Biochemist: The target is a DUF2690 domain-containing protein from Streptomyces: MALTVAVVGGVAPVLVSDWLAPDPSSCPGSGCGGKAPQSAGCDADAVSLEPPRDNPVRLMVRYNERCDAVWAKVIRARAGDKVTIRVAGGDAESEVVNYGRDQYTRMTYAPGSFTATACAVPSTQSPRTWTKYCTEAEPRSPWR

The starting design is a 63-residue minibinder: GEFDPDNFNHDLKDMLRRLEQQGNPEGAEYLRALARYGQDLDDDEQDRIYEEVYREARELLAA

In silico complex, binder last:
């Protein structure tokens, strides 16, 4: 938690904005938002939530508590399809399948009481037989 | 590693970046074109093309 106190050269300190506690910026740790999960060392020990039915592209939510992060992945999509993740009250990430049938988003900060929504969105450039598919995840989801 | 069709998008982008860093942007462009050729094929033909792209990328990186 940041405390702010101004202490420089003045007669009357302004206590509001000038005390900076360094925020944790480490990843793994609480600074992983916006970073790629494999490069940050958050992917190998992550857990997954993959809905088993009516999941047209094998969308999954990936979660690593050590990284305070969630992200989304698809493995049966096609080029032009999109994968997204959004944490309620927090940030969002999205990516498009460029090559192959897989894609994953960057990490989004997911502190201990998060609710996240991941979606797969079919390409607007090529017809698909499926429509936007979403799933929700929280810390108590049945992770595997 | 080995060819992983569930991680191909990530692996290809990493190998293309590495080719460019080694001074072989022409090899990277060739592989992008081959991968793009494969993106509208049916699954069996697409798998064959992507495995070929992966194998050629590995060979170019090793050169």
């Amino acid at each position: 938690m940041a405390l702010t106190v101004a202490v420089v050269g003045g007669v009357a300190p302004v206590l509001v904005s000038d005390w900076l506690a360094p925020d944790p910026s480490s990843c793994p740790g609480s600074g992983c938002g916006g970073k790629a999960p494999q490069s940050a060392g958050c992917d190998a020990d992550a857990v997954s939530l993959e809905p088993p039915r009516d999941n047209p592209v094998r969308l999954m939510v990936r979660y690593n508590e050590r990284c305070d992060a969630v992200w989304a992945k698809v493995i049966r999509a096609r080029a032009g399809d999109k994968v997204t993740i959004r944490v309620a009250g927090g940030d969002a990430e999205s990516e498009v399948v460029n090559y192959g049938r897989d894609q994953y988003t960057r990490m989004t900060y997911a502190p201990g009481s998060f609710t996240a929504t991941a979606c797969a969105v079919p390409s607007t450039q090529s017809p698909r037989t499926w429509t936007k598919y979403c799933t929700e995840a929280e810390p108590r989801s049945p992770w595997r | 590693g080995e060819f992983d069709p569930d991680n191909f998008n990530h692996d290809l982008k990493d190998m293309l970046r590495r080719l460019e860093q080694q001074g072989n942007p022409e090899g990277a462009e060739y592989l992008r074109a081959l991968a793009r050729y494969g993106q509208d094929l049916d699954d069996d033909e697409q798998d064959r093309i992507y495995e070929e792209v992966y194998r050629e990328a590995r060979e170019l990186l090793a050169a």

Where do they meet?

Structural biologist: Mostly at the target's loops, from Ile75 to Ala79 and from Asn98 to Tyr104. The binder's first helix lies against target Tyr99, Asp102 and Tyr104, its second touches Ala79 and Tyr99, and its third presents acidic side chains to Arg78 and Arg101. All structures and binding effects here are computed, with no experimental test.

Biochemist: The first step mutates the binder with Leu16Ile. Would you keep it or drop it?

Structural biologist: Keep it; predicted binding improves, making this the baseline for the next step. Neither side chain at this first-helix position touches the target steadily, so the benefit is probably indirect. Elsewhere, binder Asn9 trades packing against target Asp102 for an additional hydrogen bond to it, and binder Asp43 settles against target Arg101.

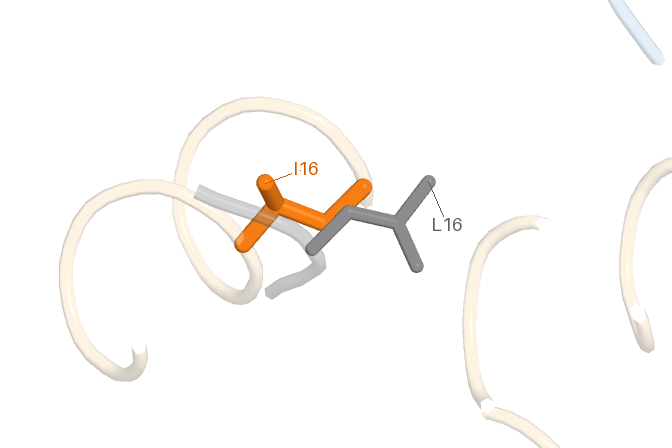
Leu16Ile, with the old side chain gray and the new one orange; target residues, otherwise blue, are too distant to appear. Each close-up shows one of several predicted models, with close polar atoms joined by dashes; the text counts only contacts that most of the models share.

Biochemist: If the baseline acquires Leu12Gly and Asp47Glu, which way does binding move?

Structural biologist: Sharply downward, by prediction. Binder Leu12 rests on target Tyr99, and Asp47, in the third helix, forms a salt bridge with target Arg101. The mutant cannot be placed reliably on the target. Glycine removes a hydrophobic side chain and may loosen the first helix, but either mutation could be responsible.

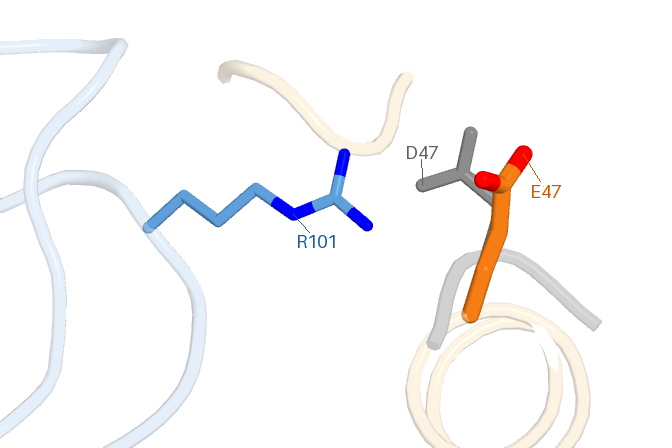
Asp47Glu, shown with target Arg101.

Biochemist: Does the variant with Asp6Pro and Arg36His lose affinity?

Structural biologist: Yes, a large loss is predicted, and its position on the target is uncertain. Asp6, in the binder's opening loop, touches target Ile75 and makes a backbone hydrogen bond to Lys73, while binder Arg36 only grazes target Tyr99. Proline might distort that loop, though its effect isn't isolated.

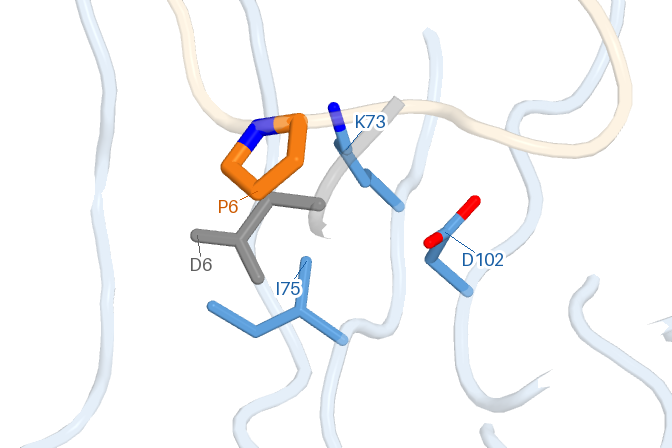
Asp6Pro, shown with target Lys73, Ile75 and Asp102.

Biochemist: Describe the predicted binding consequence of Ala33Arg.

Structural biologist: None. At this second-helix position, neither alanine nor arginine makes lasting contact with the target. The baseline stays.

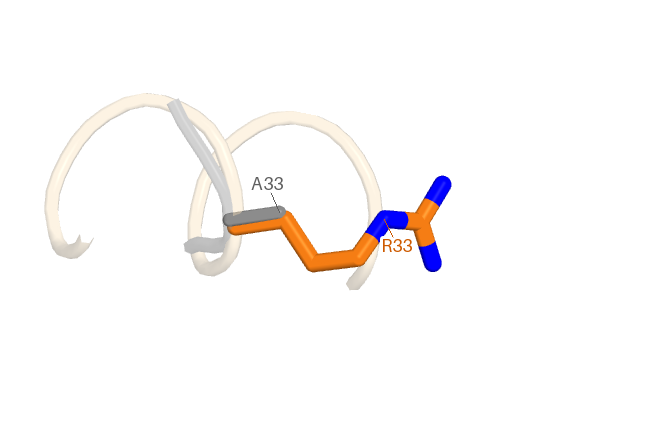
Ala33Arg, with no target residue near enough to draw.

Biochemist: Would you keep or drop Phe8Trp with Asp43Glu?

Structural biologist: Drop the pair; modelled binding suffers. In the binder's first helix, Trp8 preserves the packing on target Tyr99 and the backbone hydrogen bond to Asp102. In its third, Glu43 retains the salt bridge to target Arg101 but loses the one to Arg78. Either larger side chain may fit less comfortably; the pair doesn't tell us which.

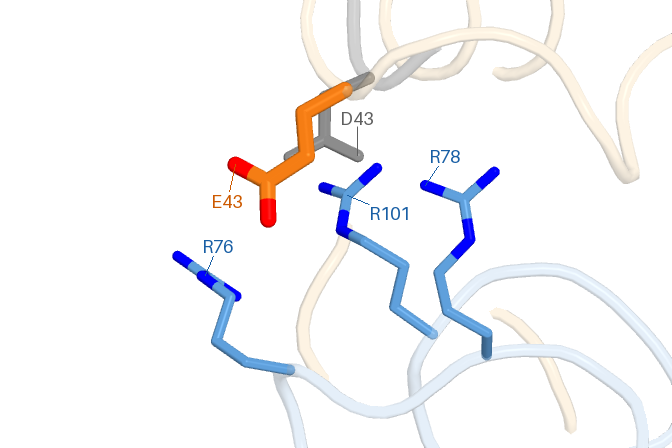
Asp43Glu, shown with target Arg76, Arg78 and Arg101.

Biochemist: Suppose the baseline takes Asp6Trp. Where does binding go?

Structural biologist: Downward, the prediction says. Tryptophan keeps aspartate's contacts with target Lys73 and Ile75 and also reaches Arg58, so the contacts don't explain the decline.

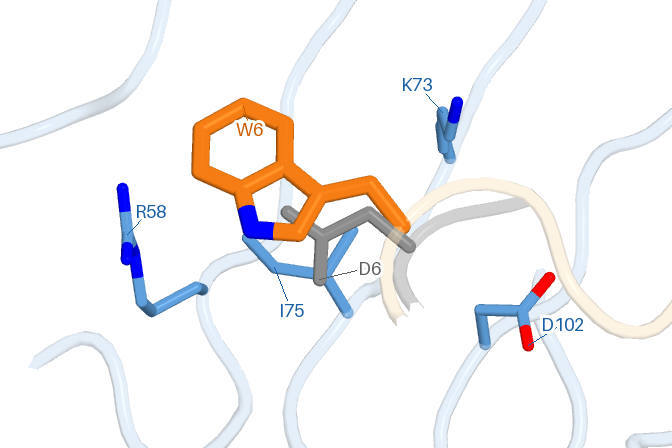
Asp6Trp among target Arg58, Lys73, Ile75 and Asp102.

Biochemist: Does His10Asn cost affinity?

Structural biologist: No, it gains predicted affinity and joins Leu16Ile in the baseline. The histidine, in the first helix, packs against and hydrogen-bonds to target Gln38 and Tyr104. Asparagine still touches Tyr104 but bonds to target Gln103 instead. Its compact amide may seat the helix better, since binder Phe8 now meets target Gly100, and binder Asn9 meets target Asn98 and Tyr99.

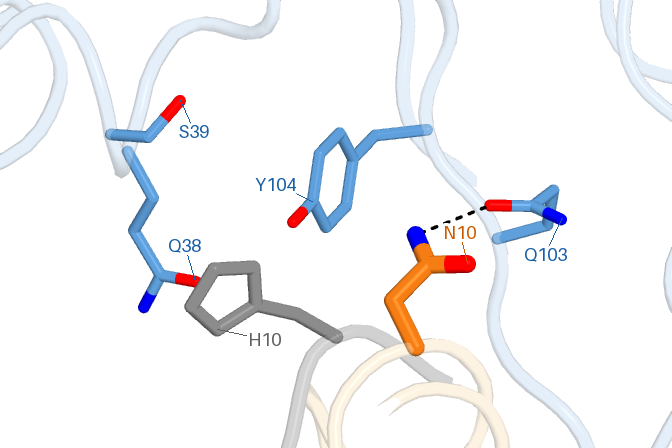
His10Asn, shown with target Gln38, Ser39, Gln103 and Tyr104.

Biochemist: A verdict on Asn10Ile with Lys13Tyr?

Structural biologist: Decline, and the computed drop is large. Binder Ile10 stays against target Tyr104, but its nonpolar side chain cannot bond to Gln103. A helical turn away, Tyr13 keeps lysine's hydrogen bond to target Asn98 but loses the packing on Asn98 and Tyr99. Both losses could contribute.

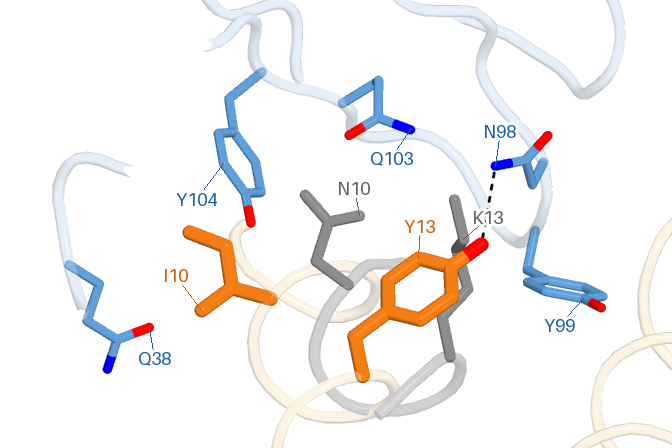
Asn10Ile and Lys13Tyr, with target Gln38, Asn98, Tyr99, Gln103 and Tyr104.

Biochemist: Keep or drop Leu12Met with Lys13Leu?

Structural biologist: Either way; expected binding hardly shifts, so the baseline stands. Binder Met12 takes over leucine's contact with target Tyr99. Leu13 gives up lysine's hydrogen bond but still lies against target Asn98 and Tyr99, suggesting that lysine's hydrocarbon stretch matters more here than its charged tip.

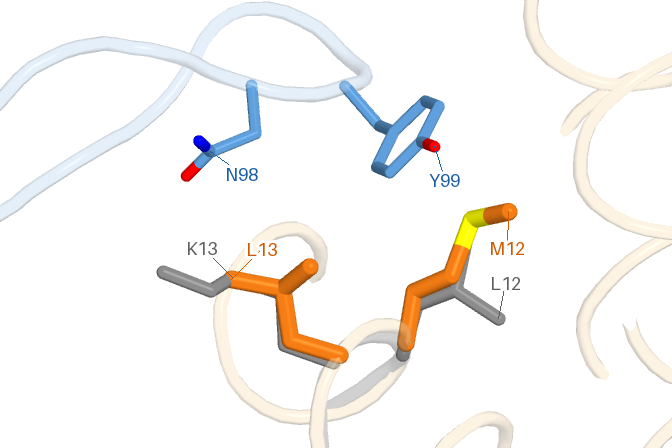
Leu12Met and Lys13Leu beside target Asn98 and Tyr99.

Biochemist: If we add Leu12Phe and Tyr50Asn, which direction does binding take?

Structural biologist: Upward, as modelled, and both enter the baseline. Binder Phe12 meets target Tyr99 as leucine does, and an aromatic ring may suit that tyrosine better. In the third helix, Tyr50 rests on target Gly100, which Asn50 only brushes. Binder Gln39 and Leu41 also gain backbone hydrogen bonds to target Arg78, while binder Gln46 loses its hydrogen bond to target Arg101. Neither mutation can be credited alone.

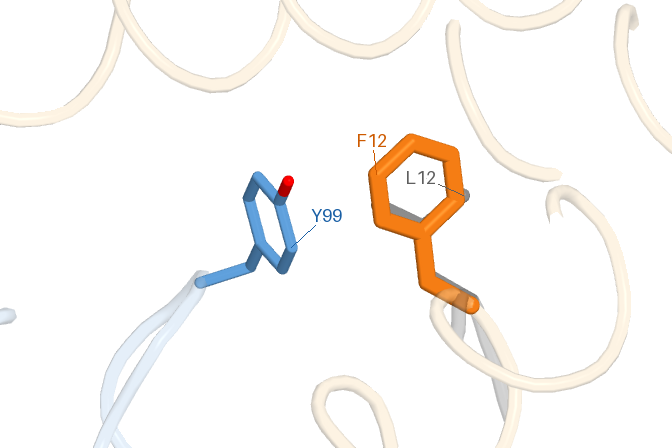
Leu12Phe beside target Tyr99.

Biochemist: Is affinity lost with Asp6Glu and Asp43Leu?

Structural biologist: No, predicted affinity is preserved, and the baseline is unchanged. Binder Asp6 by now has a salt bridge to target Arg76; Glu6 loses it but holds on to Lys73 and Ile75. Binder Leu43 gives up the salt bridges to target Arg78 and Arg101 and lies against both, plus Arg76. Packing along the arginine side chains may compensate for the lost charge pairing.

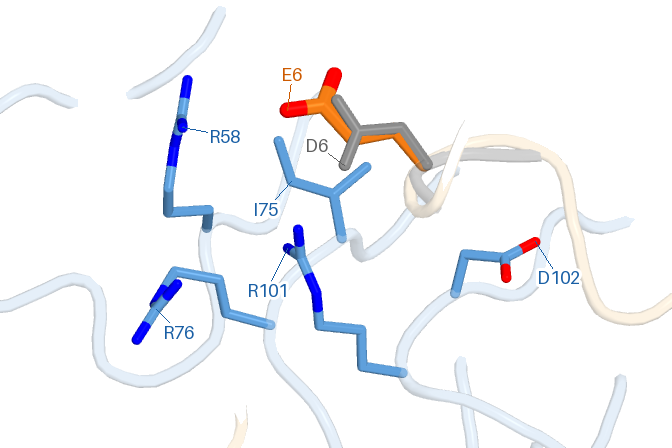
Asp6Glu, with target Arg58, Ile75, Arg76, Arg101 and Asp102.

Biochemist: What is the expected effect of Asp6Tyr with Ile16Leu?

Structural biologist: None, so neither is carried forward. Binder Tyr6 keeps the contacts with target Lys73 and Ile75 but loses the Arg76 salt bridge. The restored Leu16 now reaches target Tyr99, while binder Ala35 loses touch with it. These shifts may offset one another.

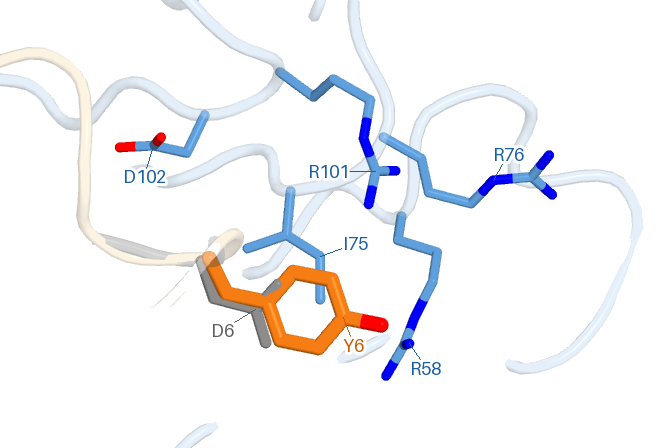
Asp6Tyr, with target Arg58, Ile75, Arg76, Arg101 and Asp102.

Biochemist: Would you keep Asn9Asp?

Structural biologist: Drop it; predicted binding suffers badly. Asn9, in the binder's first helix, nestles against target Asn98, Tyr99 and Asp102 and hydrogen-bonds to the backbone of the latter two. Aspartate loses the side-chain bond to the Asp102 backbone and the packing on Asn98 and Tyr99. It has a similar shape, but lacks the amide's hydrogen-bond donor and brings negative charge beside an acidic residue, which probably explains the loss.

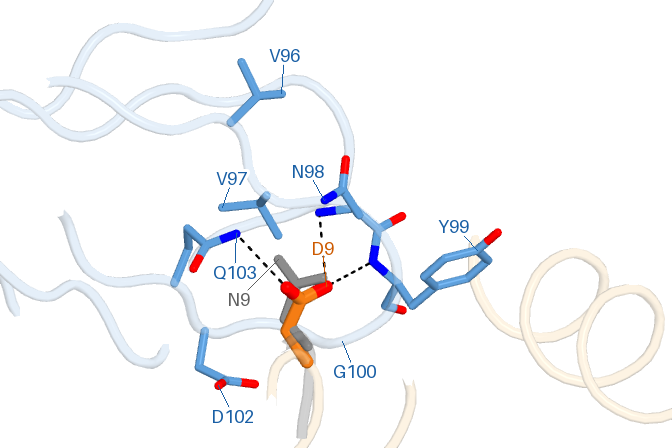
Asn9Asp, with target residues including Asn98, Tyr99, Asp102 and Gln103.

Biochemist: Imagine the baseline with Asn10Gln. Which way does binding move?

Structural biologist: Downward, in the prediction. Glutamine still touches target Tyr104, but the hydrogen bond to Gln103 disappears. The extra methylene probably carries the amide out of position.

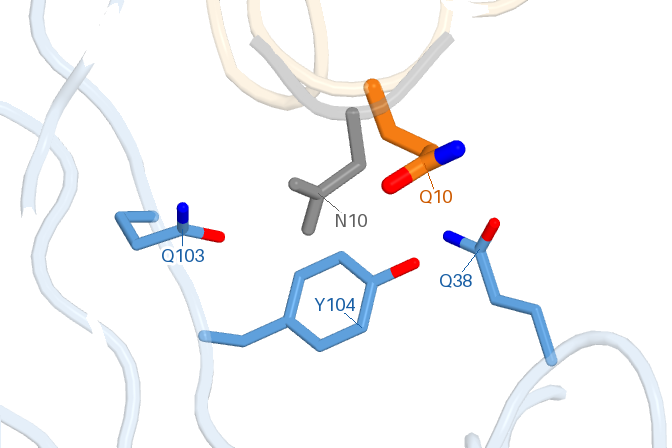
Asn10Gln beside target Gln38, Gln103 and Tyr104.

Biochemist: Does the Asn9Tyr variant lose affinity?

Structural biologist: Yes, the modelled loss is large. Tyrosine lies against target Tyr99, Asp102 and Gln103, and its own backbone still bonds to Asp102. However, asparagine's side-chain bonds to the target backbone are gone, and binder Asn10 and Lys13 lose their hydrogen bonds to target Gln103 and Asn98, respectively. The ring seems to disturb its neighbours' fit too.

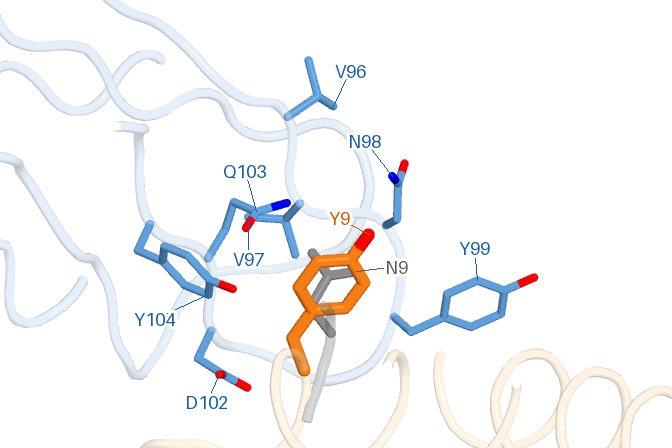
Asn9Tyr, with target residues including Tyr99, Asp102 and Gln103.

Biochemist: And a verdict on Asn9Phe?

Structural biologist: Decline, predicted to be steep. Phenylalanine spreads over target Asn98, Tyr99, Asp102, Gln103 and Tyr104, yet the same hydrogen bonds are lost as with tyrosine. Broader packing apparently cannot replace a small amide matched to the loop's backbone.

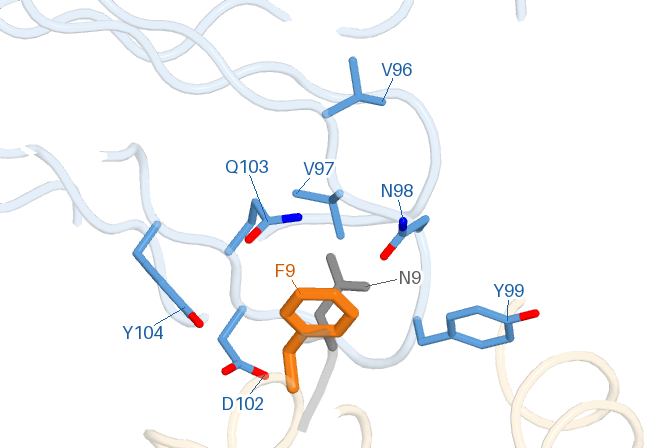
Asn9Phe, with target residues including Asn98, Tyr99, Asp102, Gln103 and Tyr104.

Biochemist: Keep or drop Lys13His with Asp40Glu?

Structural biologist: Drop them; computed binding suffers greatly. Binder His13 still touches target Tyr99 but loses both the packing and the hydrogen bond with Asn98, and binder Asn9 no longer packs against either. In the second helix, Asp40 just skims target Arg78, and Glu40 has no stable contact. I suspect the lost packing around target Asn98, but the mutations aren't separated.

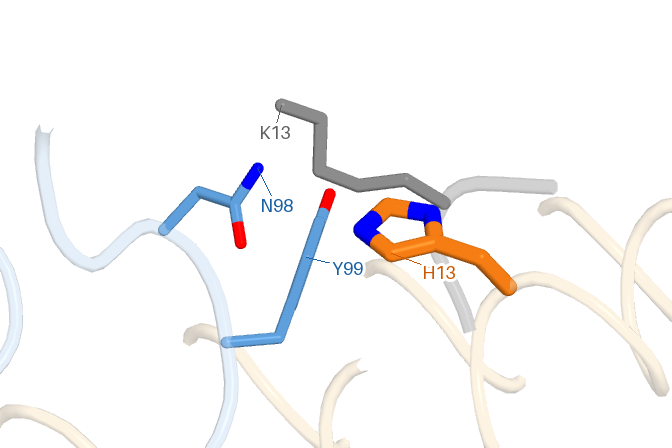
Lys13His beside target Asn98 and Tyr99.

Biochemist: If the baseline acquires Asn7Asp, where does binding move?

Structural biologist: Probably nowhere; the prediction stays flat, and Asn7 remains. In the binder's opening loop, it hydrogen-bonds to target Gln38 and Lys73. Aspartate keeps only the Gln38 bond and sits near the like charge of target Asp102. Those contacts don't explain why it is tolerated.

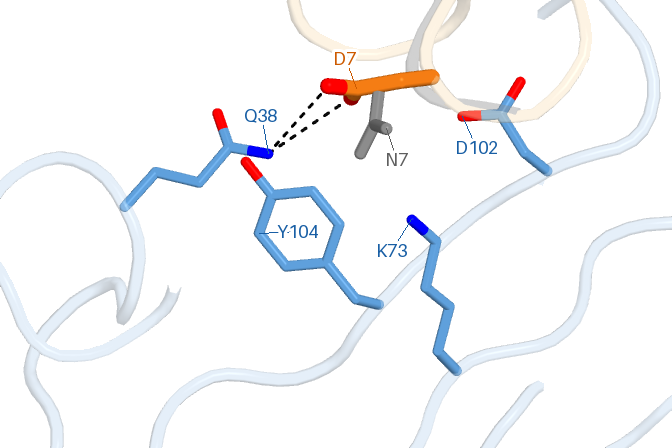
Asn7Asp, with target Gln38, Lys73, Asp102 and Tyr104.

Biochemist: Which design comes out best overall?

Structural biologist: The one carrying His10Asn, Leu12Phe, Leu16Ile and Tyr50Asn: GEFDPDNFNNDFKDMIRRLEQQGNPEGAEYLRALARYGQDLDDDEQDRINEEVYREARELLAA

It is predicted to bind far better than the starting design, and its interface is modelled with confidence.

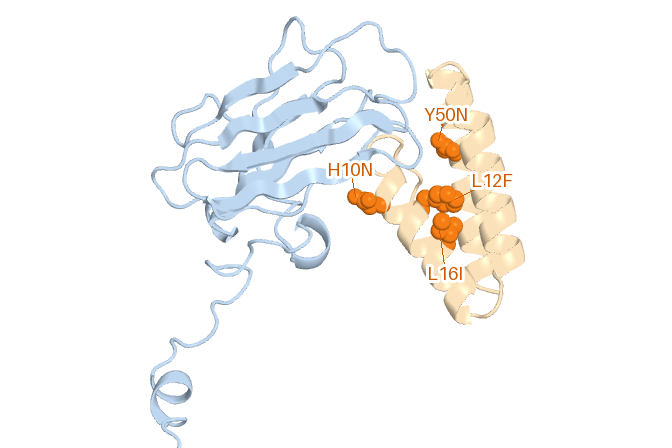
The final complex, with the target pale blue, the binder pale orange and the side chains that differ from the start as orange spheres.

Biochemist: So what does this target want from a binder?

Structural biologist: The predictions favor a first helix fitted closely to the target loop from Asn98 to Tyr104. They prefer asparagine at binder position 9, bonding to that loop's backbone, and at 10, reaching target Gln103. Around target Tyr99 they favor binder Phe8 and a sizeable hydrophobic residue at 12, where phenylalanine does best, though only seen alongside Tyr50Asn. Position 13 seems to need a side chain that packs against both target Asn98 and Tyr99, as lysine and leucine do. Isoleucine at 16 may help indirectly.

In the binder's third helix, Asp43 pairs with target Arg78 and Arg101, and Asp47 with Arg101, although leucine at 43 is tolerated alongside Asp6Glu.

The predictions argue against aspartate or aromatic rings at binder position 9, glutamine at 10 and tryptophan at 6. Proline at 6, isoleucine at 10, glycine at 12 and rings at 13 are also suspect, on evidence from paired mutations only. At the center of this site, they favor small, well-placed amides over extra bulk.